Side-chain edits to a minibinder against a phytoplasma DUF2963 protein

The target was a DUF2963 domain-containing protein from Candidatus Phytoplasma solani, or possibly one domain of it. The site was a surface of β-strands and adjoining loops, bearing aromatic, aliphatic and acidic side chains.

Target sequence: MQKAKEYQTTYYQPDGTTVDYITEFDPSTRKIVKATIFQQDGTTVDSISDFDPSTGEPVKTTTYQDDGTTVDFISDFDPSTGELVKTTFYQSDGTIFDIINF

Starting design, a helical minibinder of 76 residues: MKKQIEKMKKKVEKLINEKFGNDDEEAVEEIKEKIKEIFEEMMEIVDLEDYPKILGLLAKIMKLFKKYLKKKKEKQ

Folding the sequences together gives this model.
Amino acid sequence: MQKAKEYQTTYYQPDGTTVDYITEFDPSTRKIVKATIFQQDGTTVDSISDFDPSTGEPVKTTTYQDDGTTVDFISDFDPSTGELVKTTFYQSDGTIFDIINF
Amino acid sequence: MKKQIEKMKKKVEKLINEKFGNDDEEAVEEIKEKIKEIFEEMMEIVDLEDYPKILGLLAKIMKLFKKYLKKKKEKQ
Repeated sequence: MQKAKEYQTTYYQPDGTTVDYITEFDPSTRKIVKATIFQQDGTTVDSISDFDPSTGEPVKTTTYQDDGTTVDFISDFDPSTGELVKTTFYQSDGTIFDIINF
Repeated sequence: MKKQIEKMKKKVEKLINEKFGNDDEEAVEEIKEKIKEIFEEMMEIVDLEDYPKILGLLAKIMKLFKKYLKKKKEKQ
């Protein structure tokens, strides 16, 4: 199996130096597969979105608390349409706070 | 992309109306106003087809929605 090369692009905030988000692409389809969106500091993760490599539509967004590591909530999307399906909200201890079906 | 974002906006707005209903508390109104502002920002950029930016704005909306849900449960 051929070793995949990393395909990513870094986007910056208006100051031109602080990272806004990083996109990663599937090398065979050239479609986005992951976006890591940072908080205003450019280093602490705010959210990670996963995409379907065949359609380029979102599949899941994991959003973190201010610490960048504790899951705040997860939004699930329909991979064929990209439509928002469900958001699961968590408490800080990782137990479910609420589930919203759309 | 634009059609999907408009559907998402409608779904979230419907949910807000169902959960916020006739809640006129000042703190809830501030949350509703902030959510509206973020949707306006989202729709201004929707034609640029910047999915990561759109999803980041949606995450901000859902963070505000969670604040509302926490306030509602604290009052029950």

All complex structures were predicted, and effects on binding were computed from their interfaces rather than measured.

In the starting design, binder helix 3 lay across the strands, reaching from target Y21 and F51 past F77 and F73 to F89 and F97. Helix 1 met target T81, E83, L84, I100 and F102. A script chose the edits, all of them in the binder. Each trial was built on the best design so far and compared with it, and edits were carried forward only when the design ranked better.

Trial 1 made K63P in helix 3, where the lysine had formed a salt bridge with target D46 and rested against target F73. The design ranked worse. Proline still touched F73, but the salt bridge was gone, and binder Y51 no longer packed against target E57. Both the missing charge and proline's tendency to disrupt a helix may have contributed.

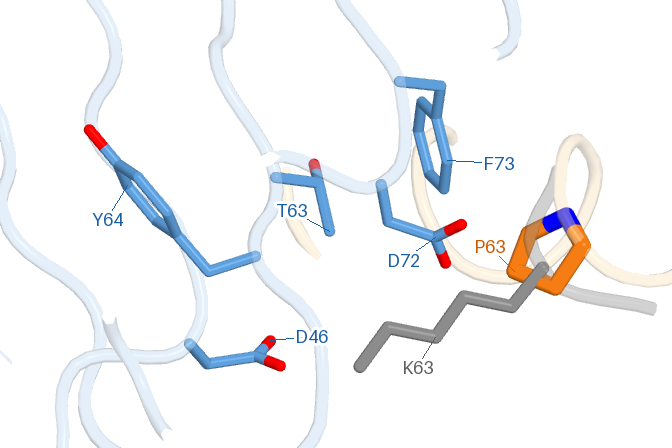
K63P beside target D46, D72 and F73, with the old side chain gray, the new one orange and target residues blue. Each close-up shows one of several predicted models, with close polar atoms joined by dashes; the description keeps to bonds found in a majority of the models.

In trial 2, F65Y changed a helix 3 residue that lay against target F89 and I100. The ranking was essentially unchanged. Tyrosine touched only F89, and binder L69 lost its own contact with that ring. The added hydroxyl found no steady partner, which may explain the lack of benefit.

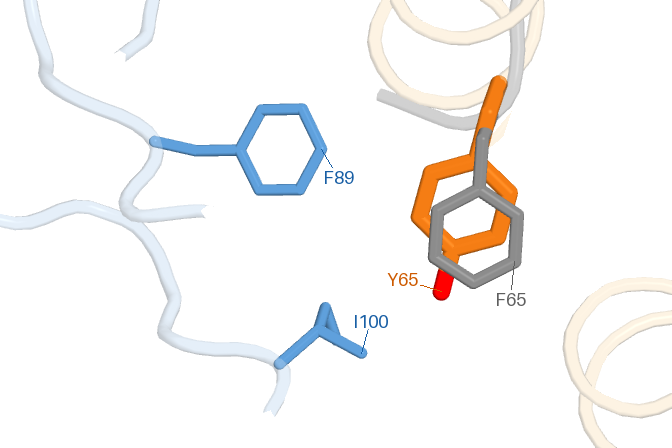
F65Y with target F89 and I100.

Trial 3 combined I38P in helix 2 with A59V and K63R in helix 3. Binder I38 had no steady target contact, A59 grazed target T63 and F73, and K63 engaged target D46 and F73. This design ranked better, and all three edits were carried forward. P38 stayed off the interface, while V59 settled against target T63. R63 kept the lysine's contacts and added a hydrogen bond to the backbone of target Y64. Elsewhere, binder E49 gained a hydrogen bond to target Y11, and binder M8 parted from target L84. Valine's extra bulk and arginine's capacity for several hydrogen bonds were plausible causes, but no edit was tested alone.

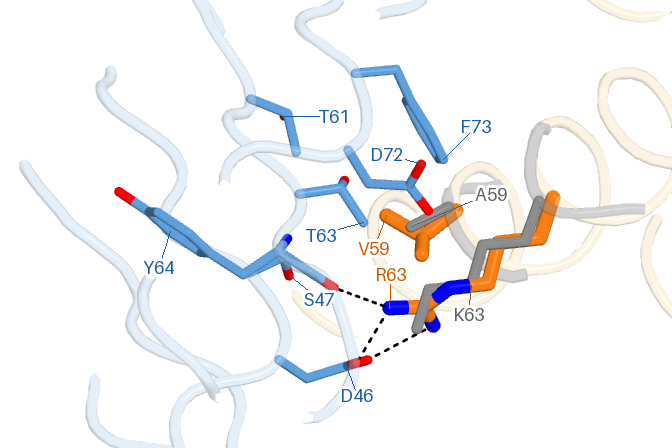
K63R and A59V with target D46, T63, Y64 and F73.

Trial 4 introduced K19V in helix 1, at a lysine that was then paired with target D98. The result ranked about the same. Valine made no steady target contact, while binder L69 came to rest on target I100. The salt bridge apparently added little, or the new packing offset its loss.

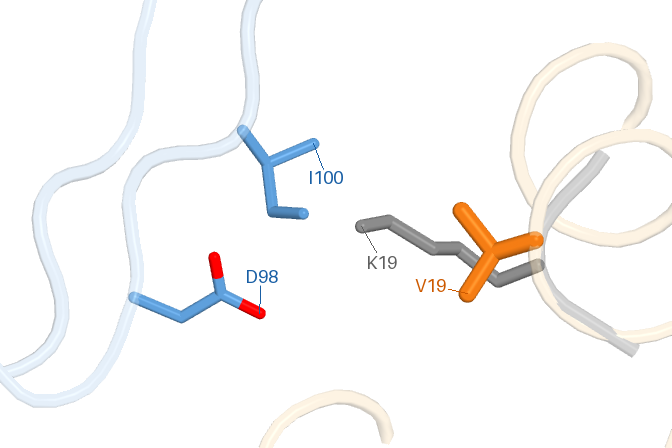
K19V with target D98 and I100.

Trial 5 made Q4E, R63D and K73G together. In helix 1, Q4 had hydrogen-bonded to target E57 and the T81 backbone. In helix 3, R63 had engaged target D46, Y64 and F73, and K73 both the ring and the backbone of target F97. The combination ranked worse. E4 now sat near target E83 and D63 near target D72, each facing a like charge, and G73 had no steady contact. Binder D63 and V59 touched target F73, but the arginine's polar bonds were gone. Repulsion from the acidic target residues probably contributed, although the three effects could not be separated.

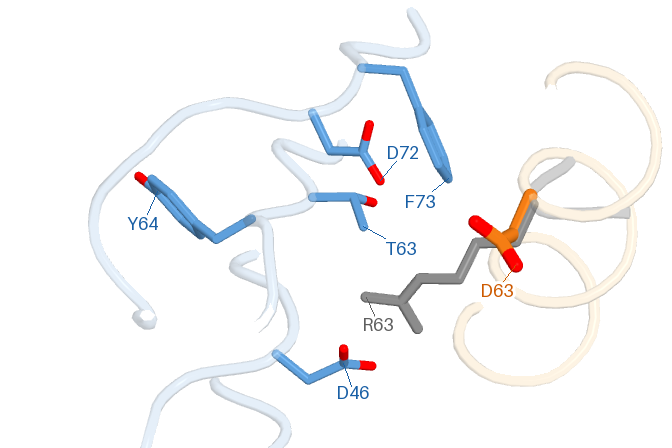
R63D with target D46, Y64, D72 and F73.

Trial 6 tested M8L at a helix 1 position then lacking any steady target contact. It left the ranking about where it was. Leucine reached target L84, but binder Q4 and K11 lost their hydrogen bonds to target E57 and L84, and binder K7 stopped packing against target E83. The gain and losses may have cancelled.

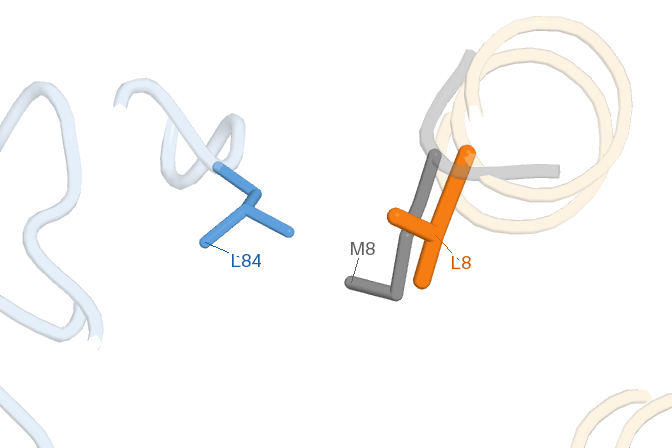
M8L with target L84.

In trial 7, K73V replaced the lysine late in helix 3 that lay against target F97 and hydrogen-bonded to its backbone. The design ranked about level with the best design so far. Valine retained the packing without the hydrogen bond, suggesting that this bond was dispensable.

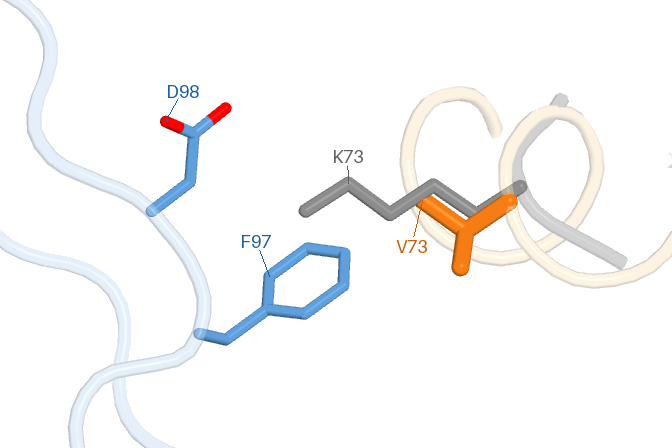
K73V with target F97 and D98.

Trial 8 made K70R, one helical turn earlier, where the lysine also leaned on target F97. No appreciable change in rank followed. Arginine only brushed the ring, so close packing from this position seemed to matter little.

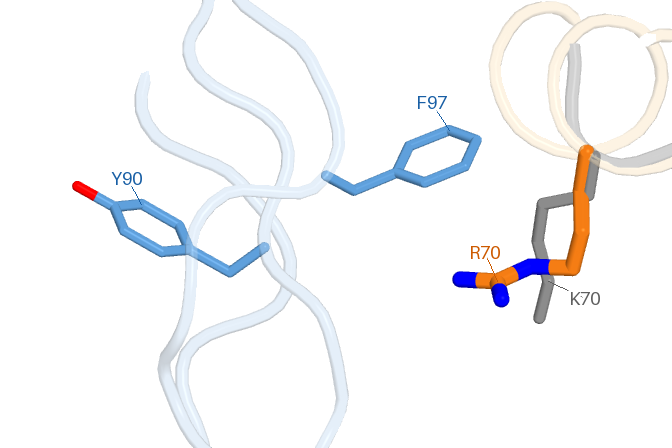
K70R with target Y90 and F97.

Trial 9 combined Y51W, G56V and K73I in helix 3. Y51 had lain against target F51, E57 and P58 and hydrogen-bonded to E57, binder G56 had scarcely reached target I37, and K73 had contacted target F97. Together they ranked about the same. W51 kept F51 and P58 but lost E57, V56 packed against I37, and I73 kept only the packing on F97. Binder E49 lost its bond to target Y11, and binder L55 its contact with target P58. The hydrophobic replacements appeared tolerable as a set, though opposing effects could have been hidden.

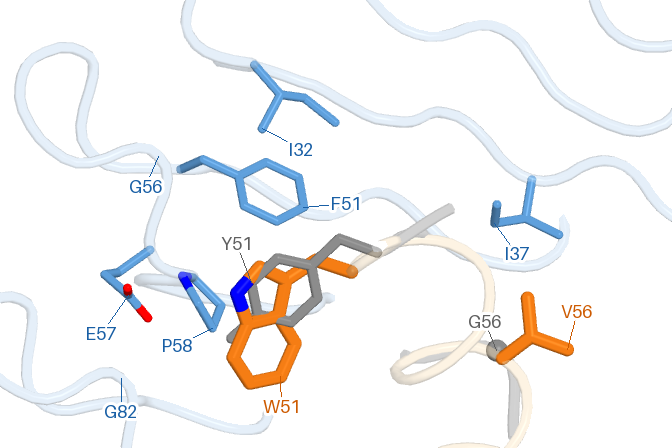
Y51W and G56V with target I37, F51, E57 and P58.

Trial 10 applied K70W to the helix 3 lysine resting on target F97. The ranking hardly moved. Tryptophan lay against the same ring, and binder K7 lost its packing on target E83. Like the arginine variant, this suggested a position with little side-chain preference.

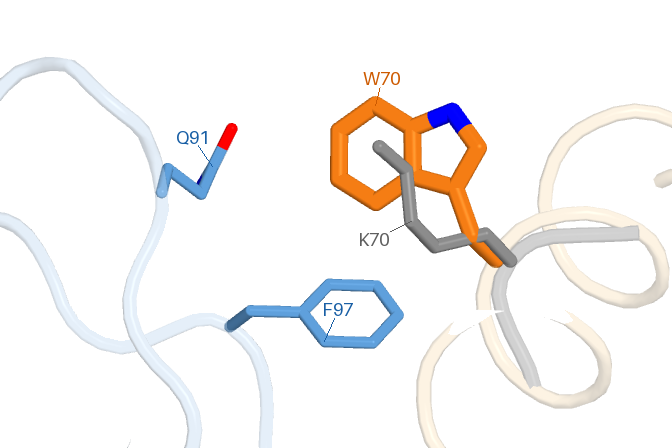
K70W with target Q91 and F97.

Trial 11 made Q4V and K7N in helix 1 and P52I near the start of helix 3. Q4 had bonded to target E57 and T81, K7 had formed a salt bridge with target E83, and P52 had sat against target Y21 and A35. The design ranked far worse. V4 only skimmed the target loop from T81 to E83, and N7 replaced the salt bridge with a hydrogen bond. I52 additionally reached target T23, I32, I37 and F51, while binder Y51 lost target F51 and binder E49 lost target Y11. Isoleucine may have crowded its neighbors despite its wider contacts, but the helix 1 losses could also have mattered.

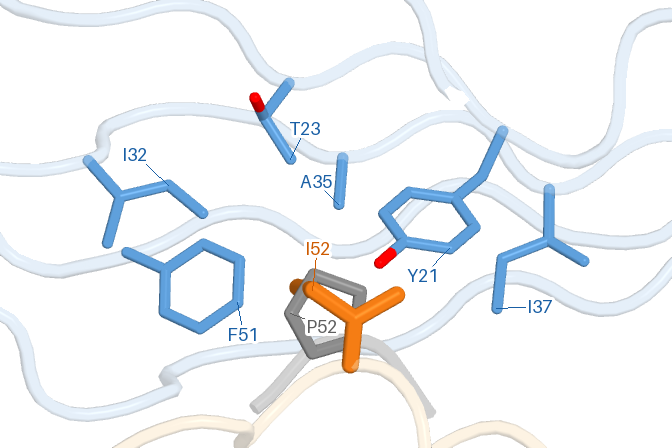
P52I with target Y21, T23, I32, A35, I37 and F51.

In trial 12, P52L alone replaced the proline lying against target Y21 and A35. It ranked far worse. Leucine kept both contacts and added target F51, yet binder Q4, K11 and E49 lost their hydrogen bonds to target E57, L84 and Y11, respectively. Proline is compact and suits the first turn of a helix, so a larger side chain here may have changed how the binder was seated.

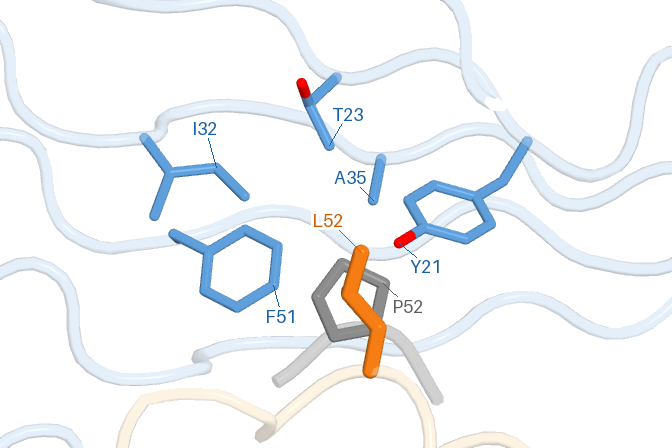
P52L with target Y21, A35 and F51.

Trial 13 combined L55M, G56Y and R63N in helix 3. L55 had contacted target F51, P58 and F77, binder G56 had grazed target I37, and R63 had engaged target D46, Y64 and F73. A far worse ranking resulted. M55 added target S49 and Y56 packed against I37, but N63 kept only F73. Among other shifts, binder K66 lost its hydrogen bond to the backbone of target D72, and binder E49 its bond to target Y11. Loss of the positive charge at position 63 was a likely contributor, and the bulk of Y56 a possible one.

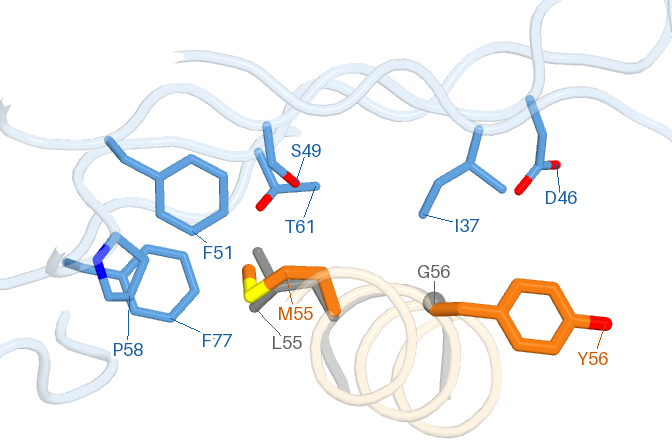
L55M and G56Y with target I37, S49, F51, P58 and F77.

Trial 14 made E49V in the loop before helix 3, where the glutamate hydrogen-bonded to target Y11. This single edit ranked far worse. Valine had no steady target contact, and binder Q4 and K11 lost their bonds to target E57 and L84. The contacts did not explain so large a drop, since each of these bonds had also vanished in trial 6 or 9 with little effect.

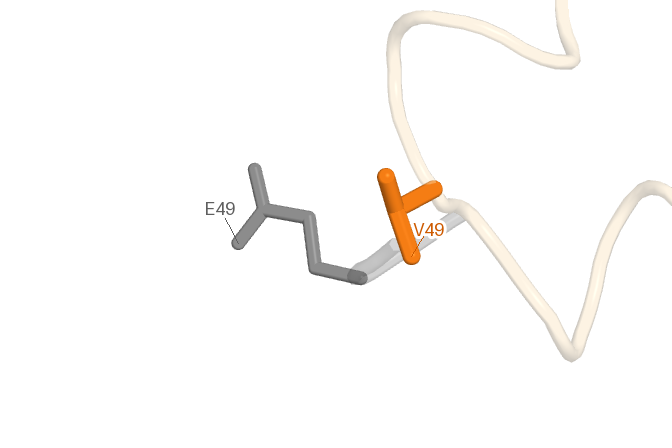
E49V, with the old binder laid onto the new pose and no target residue close enough to draw.

Trial 15 tested L15A in helix 1, at a leucine that touched target I100 and F102. The design ranked better, and the edit was carried forward. Alanine kept the F102 contact, while binder K19 and L69 both closed in on I100. The smaller side chain may have allowed helices 1 and 3 to fit more closely around this end of the target.

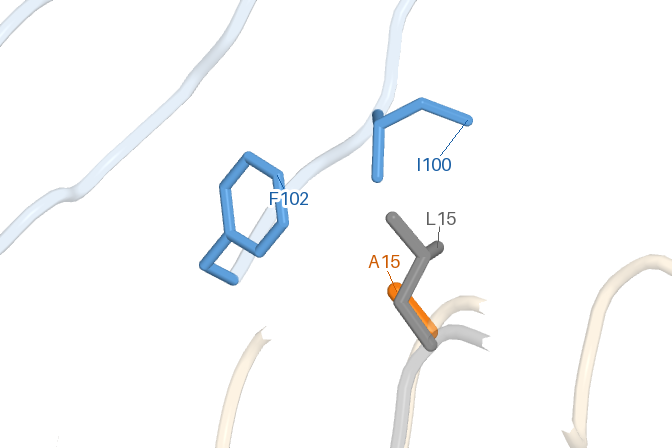
L15A with target I100 and F102.

Trial 16 combined K11A in helix 1, E40D in helix 2 and L48Q in the following loop. K11 had formed a salt bridge with target E83, bonded to the backbone of target L84 and touched target F102. Binder E40 had no steady contact, and L48 only grazed target I32. The set ranked about the same. A11 kept only F102, and neither D40 nor Q48 engaged the target. Binder V12 gained packing on F102 and binder D50 a hydrogen bond to target Y21, while binder L55 lost target P58. The new contacts may have compensated for the lysine's polar bonds.

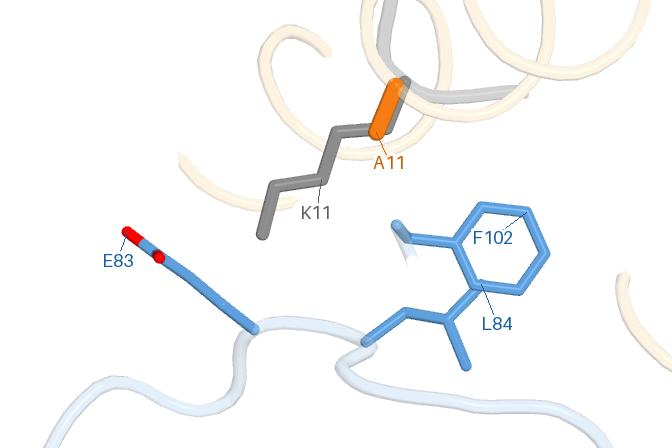
K11A with target E83, L84 and F102.

In trial 17, K11W replaced the same lysine, with its contacts to target E83, L84 and F102. The result ranked worse. Tryptophan kept only F102, which binder V12 also reached, and binder L69 lost target I100. Because alanine had shed the same polar bonds without evident cost, albeit alongside other edits, tryptophan's bulk seemed the likelier cause.

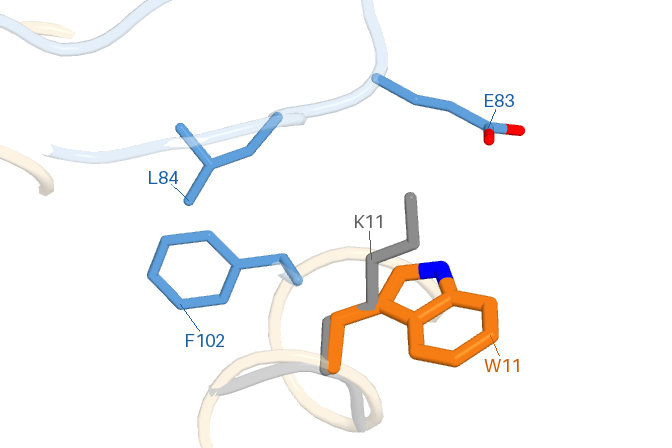
K11W with target E83, L84 and F102.

Trial 18 made E44A in helix 2, at a residue with no steady target contact. The rank stayed much as before. Alanine made no contact either, consistent with a position outside the interface.

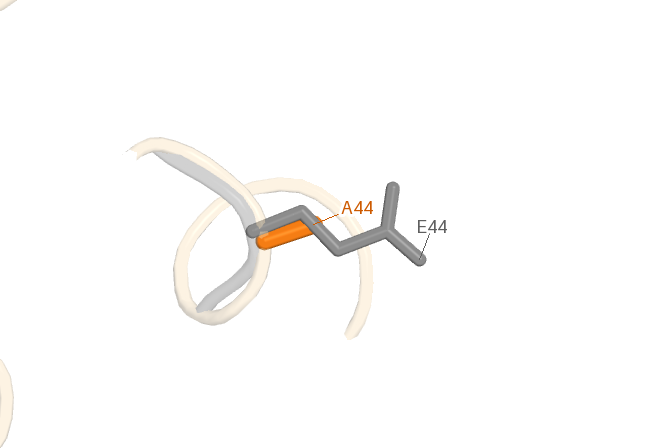
E44A, with no target residue near enough to be shown.

Trial 19 combined L58N, R63Y and K66H in helix 3. L58 had rested on target F77 and L84, and R63 had engaged target D46, Y64 and F73. K66 had paired with target D72, bonded to the backbones of target D72 and Y90, and lain against target F89 and F97. The design ranked far worse. N58 made only glancing contacts, Y63 kept only F73, and H66 retained its packing and a hydrogen bond to D72 but lost the salt bridge and backbone bonds. Binder K73 also lost its bond to F97, and new packing by binder V12, V59 and F65 did not make up the difference. Removing positive charges near the aspartates and placing a polar residue on a hydrophobic patch were both plausible causes.

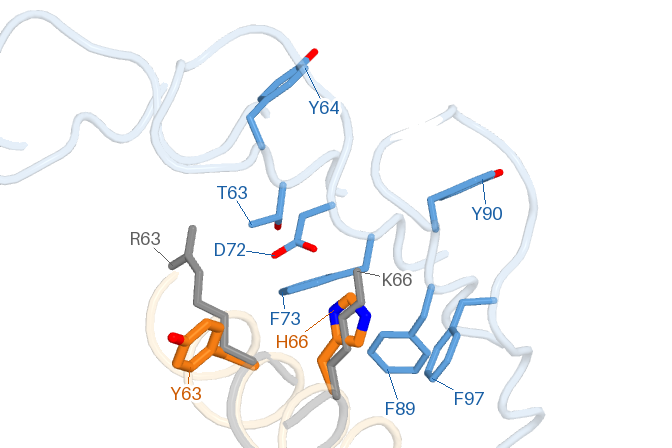
K66H and R63Y with target Y64, D72, F73, F89, Y90 and F97.

The best design overall came from trial 15 and carried L15A, I38P, A59V and K63R. It ranked far better than the starting design, and its interface was predicted with confidence.

Final design: MKKQIEKMKKKVEKAINEKFGNDDEEAVEEIKEKIKEPFEEMMEIVDLEDYPKILGLLVKIMRLFKKYLKKKKEKQ

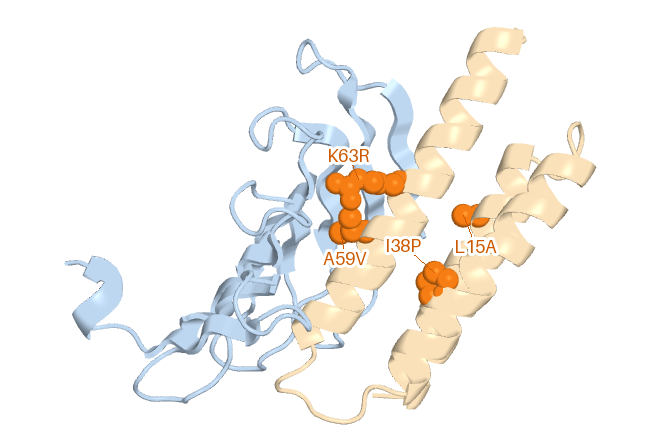
The whole final complex, with the target pale blue, the binder pale orange and side chains that differ from the start as orange spheres.

The predictions favored a binder whose helix 3 laid hydrophobic side chains along the target's strands. Binder Y51, L55 and L58 covered target F51, P58, F77 and L84, and binder V59 met target T63. Binder M62, F65 and L69 covered the region around target F73, F89, F97 and I100. Long, positively charged side chains complemented this packing, with binder R63 facing target D46 and binder K66 facing target D72. The evidence was stronger for position 63, where every design lacking the positive charge ranked worse or far worse, though most carried other edits too. Position 66 was changed only in combination.

The predictions also favored proline at binder position 52, glutamate over valine at 49, and the small alanine over leucine at 15. Positions 8, 19, 44, 65, 70 and 73 tolerated the single edits tried. The changes to avoid for predicted binding were larger aliphatic residues at 52, tryptophan at 11, proline at 63 and, on the evidence of combined edits, acidic residues near target D72 and E83 or a polar residue at 58.